Scientist: A phenylalanine on one of the target's helices stands out at this site, among leucines and beside some polar loops. The target is a response regulator from Paraburkholderia, possibly just one domain of it, and the binder is a 94-residue minibinder.

Target: MGRRIAIAQTRLMDQSFAKLPVYVIEDSALVLRQLVALVRATGLAEVVGTADDANKALSDIASLRPDVVLIDLHLRVGSGMDVIAGMKQAGCPAISIALTNHATQMVRDAACAAGVDYFYDKTSEFMLAIARIGEIARARVAREDRH

Starting binder: MSSEEIYKKLKKIQRKLERLAEEEGDPADEVALPMGLLSIQTFLDSYDDFDPEEVKDKIRKIIKVMREAAKEAKNFPPELEKIIKALIEILEEV

Backbone model:
């Protein structure tokens, strides 16, 4: 029983179209490299694009149609809040996951009001964001297996 | 210890992690080194935003992440243990 479930998940995730498409918004090249490495290390997701500013991100999200957008709220140019708000205005179905160095209640409340789906502290909770991506990927595979 | 001295010590730790990440890696280290790097890089990018108590909290968080990373490392090595010890020493001086 458990071996059969694991085999089915492996087969679906080994197909080229099975990996969860993730878009990453981060303006630090060093941090972006680490985030991309961690997303890829799940074996369940792939990074389909990246941006360091909100306008490029919103344009790319509209064309690439990722399932998940990982958003650094603190950008040097533009704001990650603008990405969240723009996705909501566009009716974008992608799941939004925010990261911030300043995970105060005020910032959390603002991100929630803008419509973010998940919010994590960038210094210490980024692995929870990665685990969430893995959960989303597995849930997608499980839904498809039932149909 | 001054805020500048703390920053310089943390930058030395960041550079050591970067060198370890550039070395020929074991697949198990594909998670551990990015975890440690992401944690310390994100803190240092905004270091000037934090007061001394916030700096203490961030260093505690980095130590926690480094301990988690050490569990992921196949070759949990004297180098990662030395980095954790160095972070603890810095914390005691903040």
């Amino acid at each position: 029983m458990g071996r059969r479930i694991a085999i089915a998940q492996t087969r679906l995730m080994d197909q080229s179209f099975a990996k969860l498409p993730v878009y990453v918004i981060e303006d630090s090249a060093l941090v972006l490299r680490q985030l991309v490495a961690l997303v890829r290390a799940t074996g369940l997701a792939e990074v389909v694009g990246t941006a360091d500013d909100a306008n490029k991100a919103l344009s790319d999200i509209a064309s690439l149609r990722p399932d998940v957008v990982l958003i650094d709220l603190h950008l040097r140019v533009g704001s990650g809040m603008d990405v969240i708000a723009g996705m909501k205005q566009a009716g974008c179905p992608a799941i939004s996951i925010a990261l911030t160095n300043h995970a105060t209640q005020m910032v959390r409340d603002a991100a929630c009001a803008a419509g973010v789906d998940y919010f994590y502290d960038k210094t210490s909770e980024f692995m929870l964001a990665i685990a969430r991506i893995g959960e989303i990927a597995r849930a997608r595979v499980a839904r498809e297996d039932r149909h | 210890m001054s805020s500048e001295e703390i920053y310089k010590k943390l930058k030395k730790i960041q550079r050591k992690l970067e060198r370890l990440a550039e070395e020929e890696g074991d697949p198990a280290d594909e998670v551990a080194l990015p975890m440690g790097l992401l944690s310390i890089q994100t803190f240092l990018d905004s270091y000037d935003d934090f007061d001394p108590e916030e700096v203490k909290d961030k260093i505690r968080k980095i130590i926690k992440v480094m301990r988690e990373a050490a569990k992921e490392a196949k070759n949990f090595p004297p180098e990662l243990e030395k980095i954790i010890k160095a972070l603890i020493e810095i914390l005691e001086e903040v």

How do they meet?

Colleague: Every structure and binding outcome here comes from a computer prediction, and none is measured. That phenylalanine, F126, touches the binder's M35, L38, S39 and V65. The binder's second helix lies along the target's L30, Q34 and L35, its following loop reaches H102, and its third helix faces D121 through S124.

Scientist: We compare each candidate with the parent, the best design so far. Is it true, as a labmate thinks, that L37->H binds more poorly?

Colleague: Yes, it is predicted to bind far more weakly. In the binder's second helix, leucine rests against the target's Q34, whereas histidine turns to L30. The binder's P34 also leaves the target's A37 and L38, and D45 loses its hydrogen bond to the target's S28. A polar ring seems to unsettle the helix's fit.

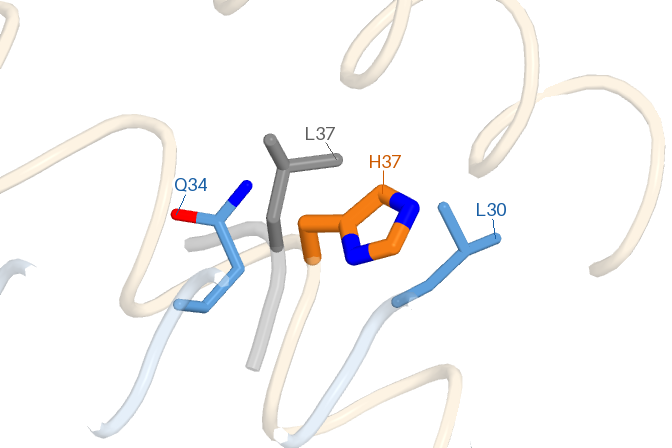
L37->H beside the target's L30 and Q34, with the old side chain gray, the new one orange and target residues blue. Throughout, dashed lines are the polar contacts of just the one model drawn; the description keeps to bonds found in a majority of the models.

Scientist: Is L37->F predicted to bind more strongly?

Colleague: No, it appears weaker. Phenylalanine keeps the target's Q34 and adds L30, but the binder's P34 slips off the target's A37. It costs less than histidine, perhaps because it stays hydrophobic, yet neither ring suits this spot as leucine does.

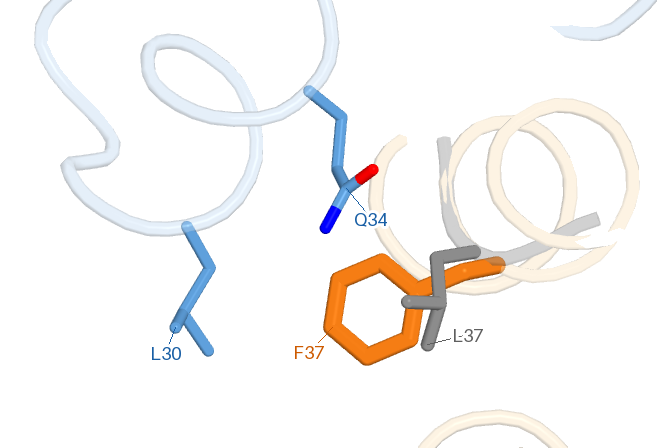
L37->F with the target's L30 and Q34.

Scientist: Assuming K58->F were built, would it beat the parent?

Colleague: Probably not; it is predicted to fall far short. From the binder's third helix, lysine forms a salt bridge with the target's D121 and hydrogen bonds to T123 and the backbone of N101. Phenylalanine only leans on T123, and losing that polar network is the likely cost.

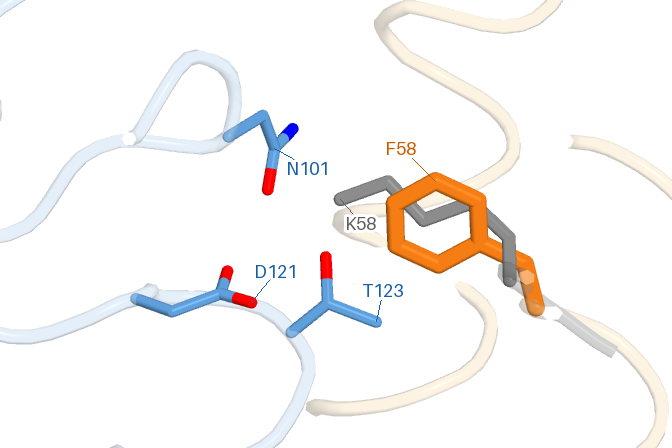
K58->F with the target's N101, D121 and T123.

Scientist: In what direction, if any, would D48->G move binding?

Colleague: Upward, in the prediction, so this becomes the parent. Neither residue makes steady contact with the target from this binder loop, so contacts don't explain the gain. Glycine may let the loop turn more comfortably, but that is a guess.

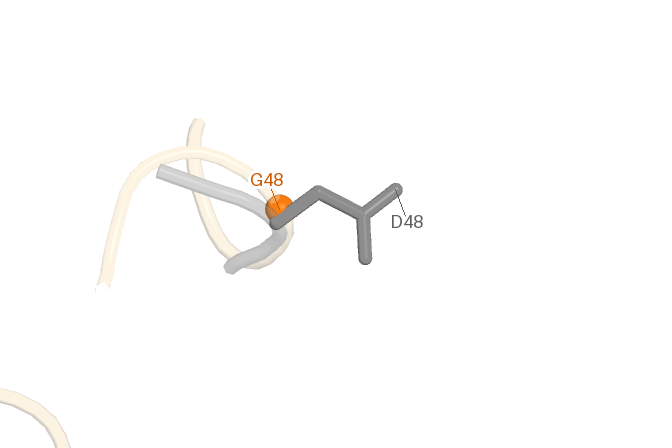
D48->G, with no target residue close enough to be drawn.

Scientist: Is F50->Y likely to strengthen binding?

Colleague: No, it is expected to weaken it. Both rings sit against the target's H102, but with tyrosine the binder's neighboring D49 no longer nestles against that histidine. The added hydroxyl may nudge the loop out of place.

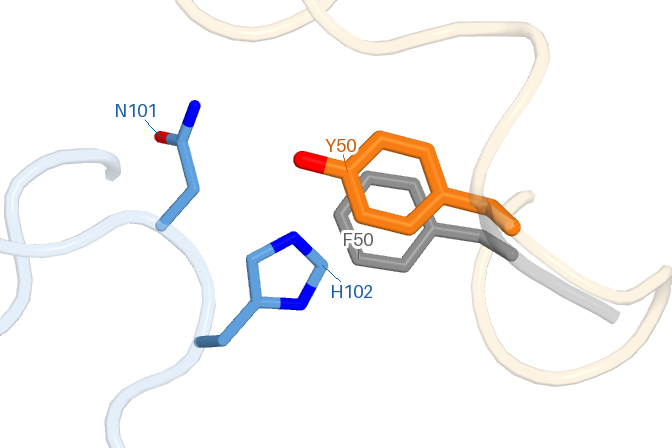
F50->Y with the target's N101 and H102.

Scientist: My labmate suspects that L38->D binds more poorly than the parent. Is that so?

Colleague: Yes, predicted binding drops sharply. The binder's leucine, in the second helix, fits among the target's Q34, L35 and F126. Aspartate yields no reliable placement of the binder, plausibly because burying a charge in this largely hydrophobic pocket is costly.

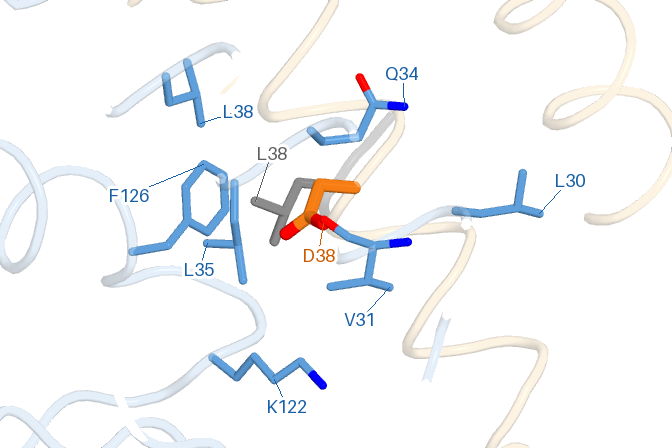
L38->D laid onto the earlier design's pose, with the target's L30, V31, Q34, L35, L38, K122 and F126.

Scientist: Is the double substitution M35->V/L38->A predicted to bind more strongly?

Colleague: No, it appears far weaker. Valine keeps methionine's contacts with the target's F126 and M127, but alanine no longer reaches L35. The binder's S39 loses its hydrogen bond to the target's T123 backbone, and V65 leaves F126. The smaller side chains may underfill this patch, though their effects can't be separated.

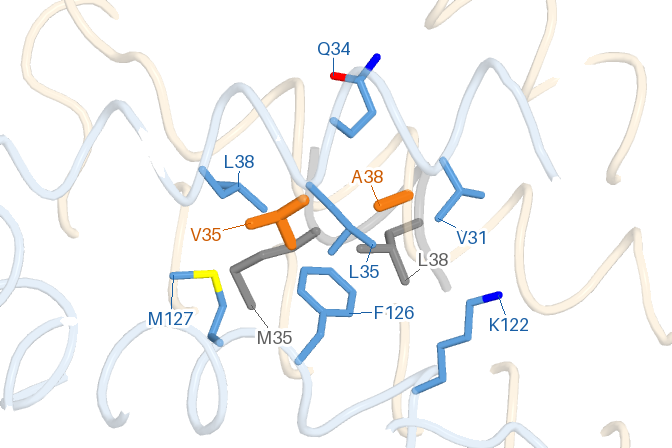
M35->V/L38->A with the target's V31, Q34, L35, L38, K122, F126 and M127.

Scientist: If L38->R were made, would it outdo the parent?

Colleague: Probably not; its predicted binding is much poorer. Where leucine touches the target's Q34, L35 and F126, arginine leaves the binder's position uncertain. It is long as well as charged, and the pocket seems to reject either sign of charge.

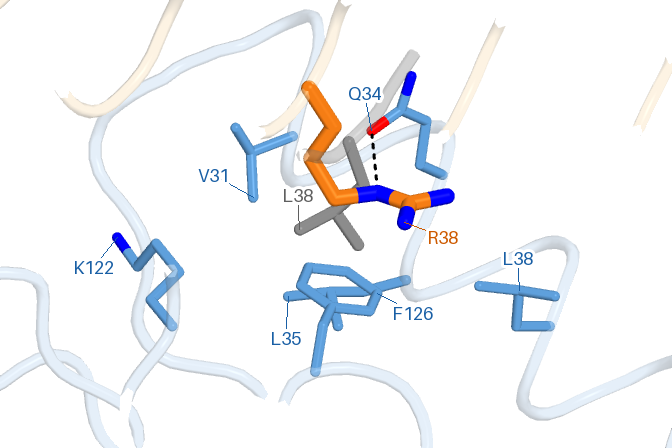
L38->R with the target's V31, Q34, L35, L38, K122 and F126.

Scientist: Which way, if at all, would L38->P move binding?

Colleague: Steeply downward, by the prediction. Again no dependable arrangement emerges to replace leucine's fit in the pocket. Proline is uncharged, but it lacks a backbone amide hydrogen and probably distorts the helix that carries much of the interface.

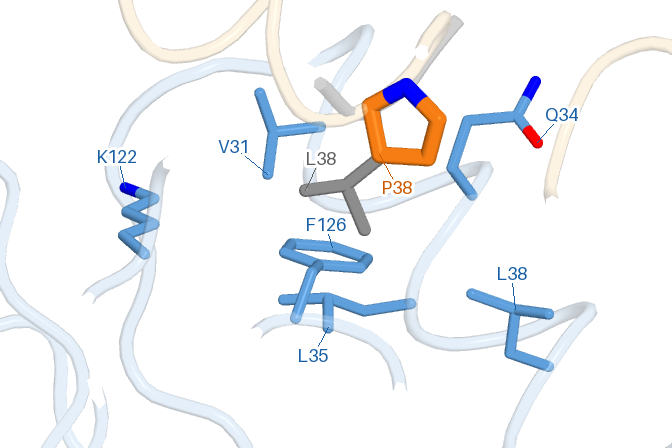
L38->P with the target's V31, Q34, L35, L38, K122 and F126.

Scientist: Is E18->Q likely to strengthen binding?

Colleague: No, it is predicted to be neutral, so the parent stays. From the binder's first helix, both residues only graze the target's L30. The binder's Q41 picks up the target's V31, and T42 picks up T123, to no evident benefit.

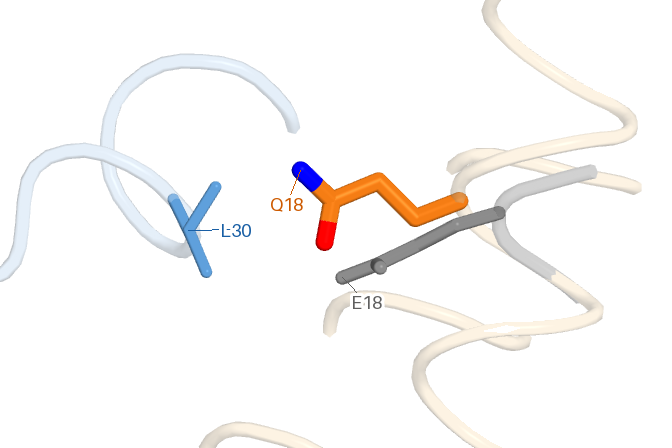
E18->Q with the target's L30.

Scientist: Does Q41->E bind more poorly than the parent, as my labmate expects?

Colleague: No, predicted binding is comparable, and we keep glutamine. Either side chain lies against the target's L30 from the second helix. That contact probably uses the carbon stem they share, leaving the tip free to carry a charge.

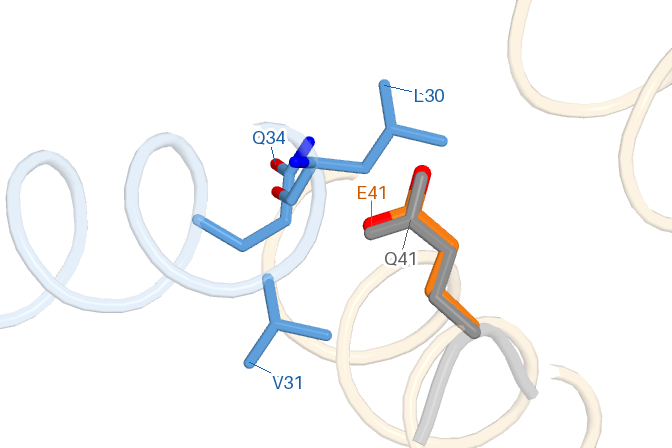
Q41->E with the target's L30, V31 and Q34.

Scientist: Is D49->I predicted to bind more strongly?

Colleague: No, it appears weaker. In the binder's loop, aspartate touches the target's H102 and hydrogen bonds to it. Isoleucine makes no lasting contact, and the binder's F50 loses H102 too. The hydrogen bond may hold both loop residues in place.

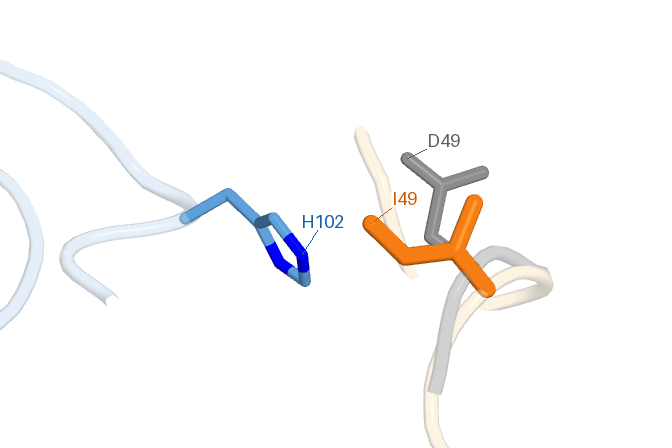
D49->I with the target's H102.

Scientist: Assuming K58->T were built, would it beat the parent?

Colleague: Probably not; it is predicted to fall well behind. Threonine merely brushes the target's T123, giving up lysine's links to N101 and D121. The binder's S39, D45 and D49 lose hydrogen bonds too, despite new contacts from T42. With the phenylalanine result, this suggests the position needs lysine's reach and positive charge.

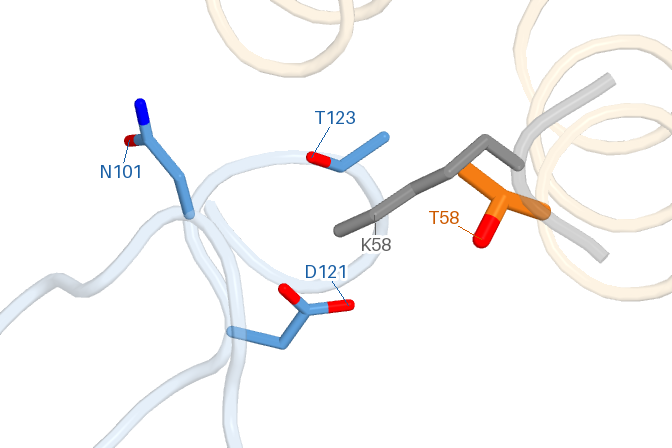
K58->T with the target's N101, D121 and T123.

Scientist: In what direction, if any, would D45->K/K61->Y move binding?

Colleague: Far downward in the prediction, and the binder shifts. In the second helix, K45 trades a hydrogen bond to the target's S28 for salt bridges with E26 and D27, but approaches the positive K122. In the third, Y61 gives up the salt bridge to the target's D121 and lies across T123, S124 and F126. The binder's loop also loses its snug contact with H102. The new pairings apparently don't compensate, and neither substitution can be blamed alone.

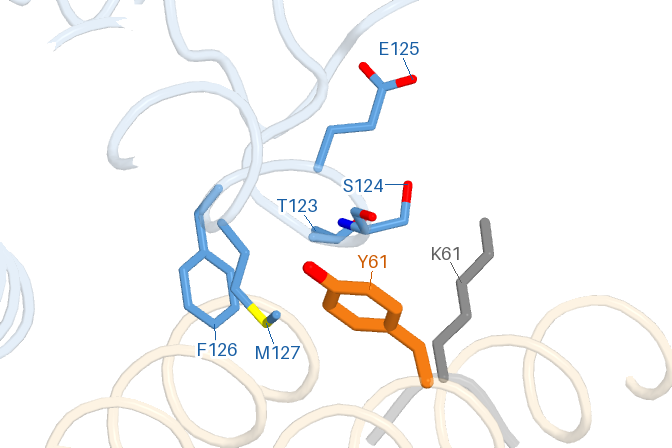
K61->Y, with the old binder laid onto the new pose and the target's T123, S124, E125, F126 and M127.

Scientist: Is L38->V likely to strengthen binding?

Colleague: Yes, the prediction favors it, and it joins G48 in the parent. Valine keeps leucine's contacts with the target's Q34, L35 and F126. The binder's E18 now settles against the target's L30, and Q41 against V31, although P34 leaves A37. A shorter hydrophobic side chain may let the helix seat better while still filling the pocket.

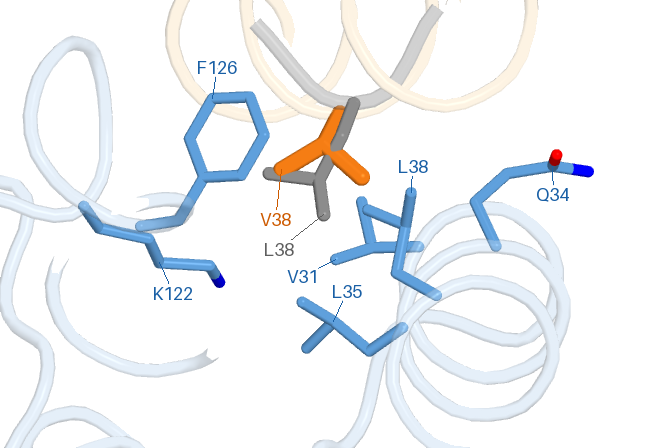
L38->V with the target's V31, Q34, L35, L38, K122 and F126.

Scientist: My labmate thinks K61->A binds more poorly than this parent. What is your view?

Colleague: The prediction agrees. Lysine forms a salt bridge with the target's D121 and rests on S124, while alanine only skims T123 and S124. With this substitution on its own, the lost charge pair and lost bulk are the likely causes.

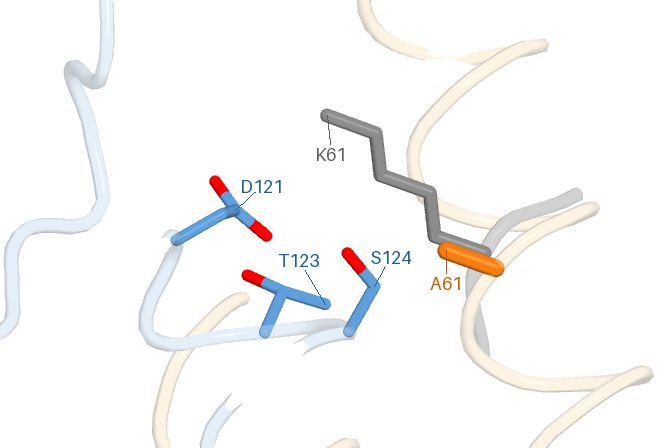
K61->A with the target's D121, T123 and S124.

Scientist: Is Q14->T/P34->A predicted to bind more strongly?

Colleague: Yes, it appears stronger, and both are carried forward. In the first helix, threonine drops glutamine's faint contact with the target's L30. In the second, alanine keeps proline's contacts with the target's Q34 and L38. The binder's E18 gains a salt bridge with the target's R33, though K58 loses its hydrogen bond to T123 and D45 nears the like-charged E26. Alanine may make a more regular helix, but neither substitution is tested alone.

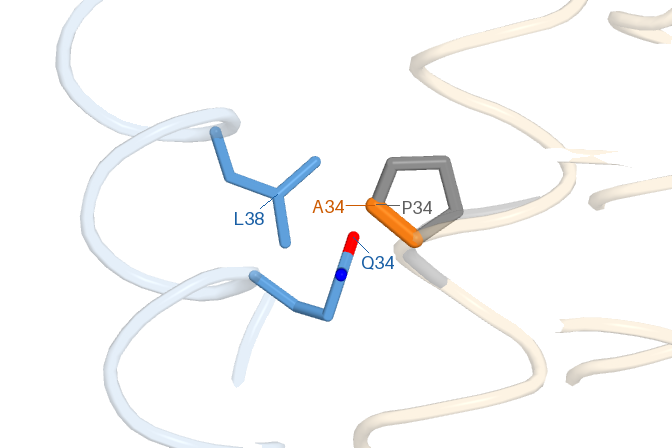
P34->A with the target's Q34 and L38.

Scientist: If S39->G/K61->Y were built, would it beat the parent?

Colleague: Probably not; predicted binding is far weaker. In the second helix, glycine loses serine's hydrogen bond to the target's T123 backbone and hardly reaches F126. Tyrosine spreads over the target's T123, S124 and F126 and hydrogen bonds to the backbone of F126 and M127, but forfeits the D121 salt bridge. Every candidate lacking K61 fares worse, which suggests that pairing matters, though glycine could also loosen the helix.

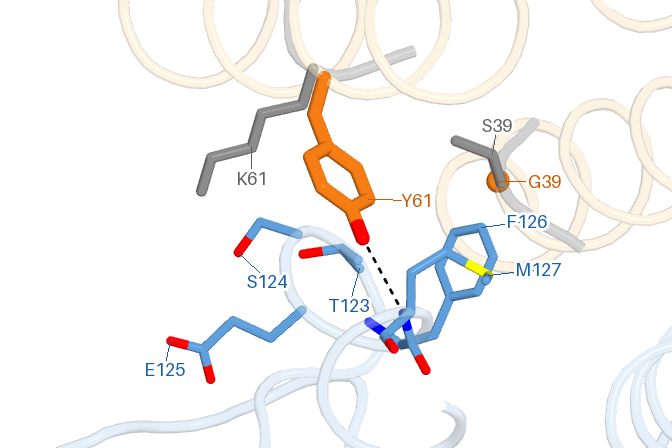
S39->G/K61->Y, with the old binder laid onto the new pose and the target's T123, S124, E125, F126 and M127.

Scientist: Which design comes out best overall?

Colleague: The one carrying Q14->T/P34->A/L38->V/D48->G. It is predicted to bind far better than the starting binder, with a confidently modelled interface.

Final binder: MSSEEIYKKLKKITRKLERLAEEEGDPADEVALAMGLVSIQTFLDSYGDFDPEEVKDKIRKIIKVMREAAKEAKNFPPELEKIIKALIEILEEV

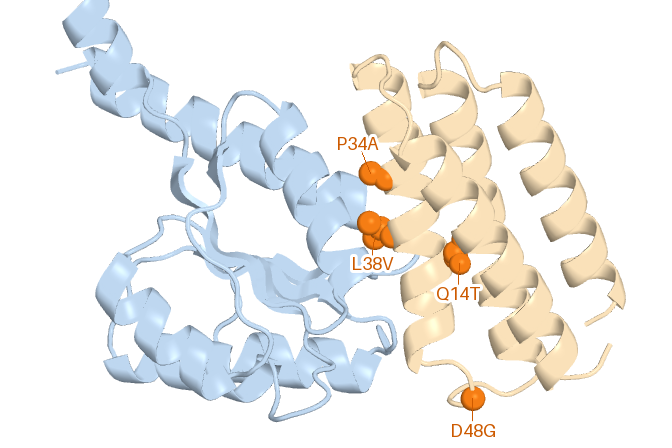
The final complex, with the target pale blue, the binder pale orange and the side chains that differ from the start as orange spheres.

Scientist: So what does this target want from a binder?

Colleague: The predictions favor a hydrophobic center with polar anchors beside it. At binder position 38, a compact hydrophobic side chain, best of those tried valine, suits the pocket formed by the target's Q34, L35 and F126. The binder's M35 and V65 also cover F126, and leucine at 37 is preferred over either ring.

Around that center, they favor lysines at binder positions 58 and 61 facing the target's D121, and the binder's D49 and F50 against H102. The best design also keeps hydrogen bonds from its S39 and D45 to the target's T123 backbone and S28, though neither is changed alone. Glycine at binder position 48 helps for unclear reasons, T14 and A34 are supported only as a pair, and positions 18 and 41 tolerate the glutamate and glutamine swaps tried.

The predictions argue against charge or proline at binder position 38, shrinking 35 and 38 together, adding a hydroxyl to F50, and trading the charged anchors at 49, 58 and 61 for uncharged side chains, even ones that touch more of the target.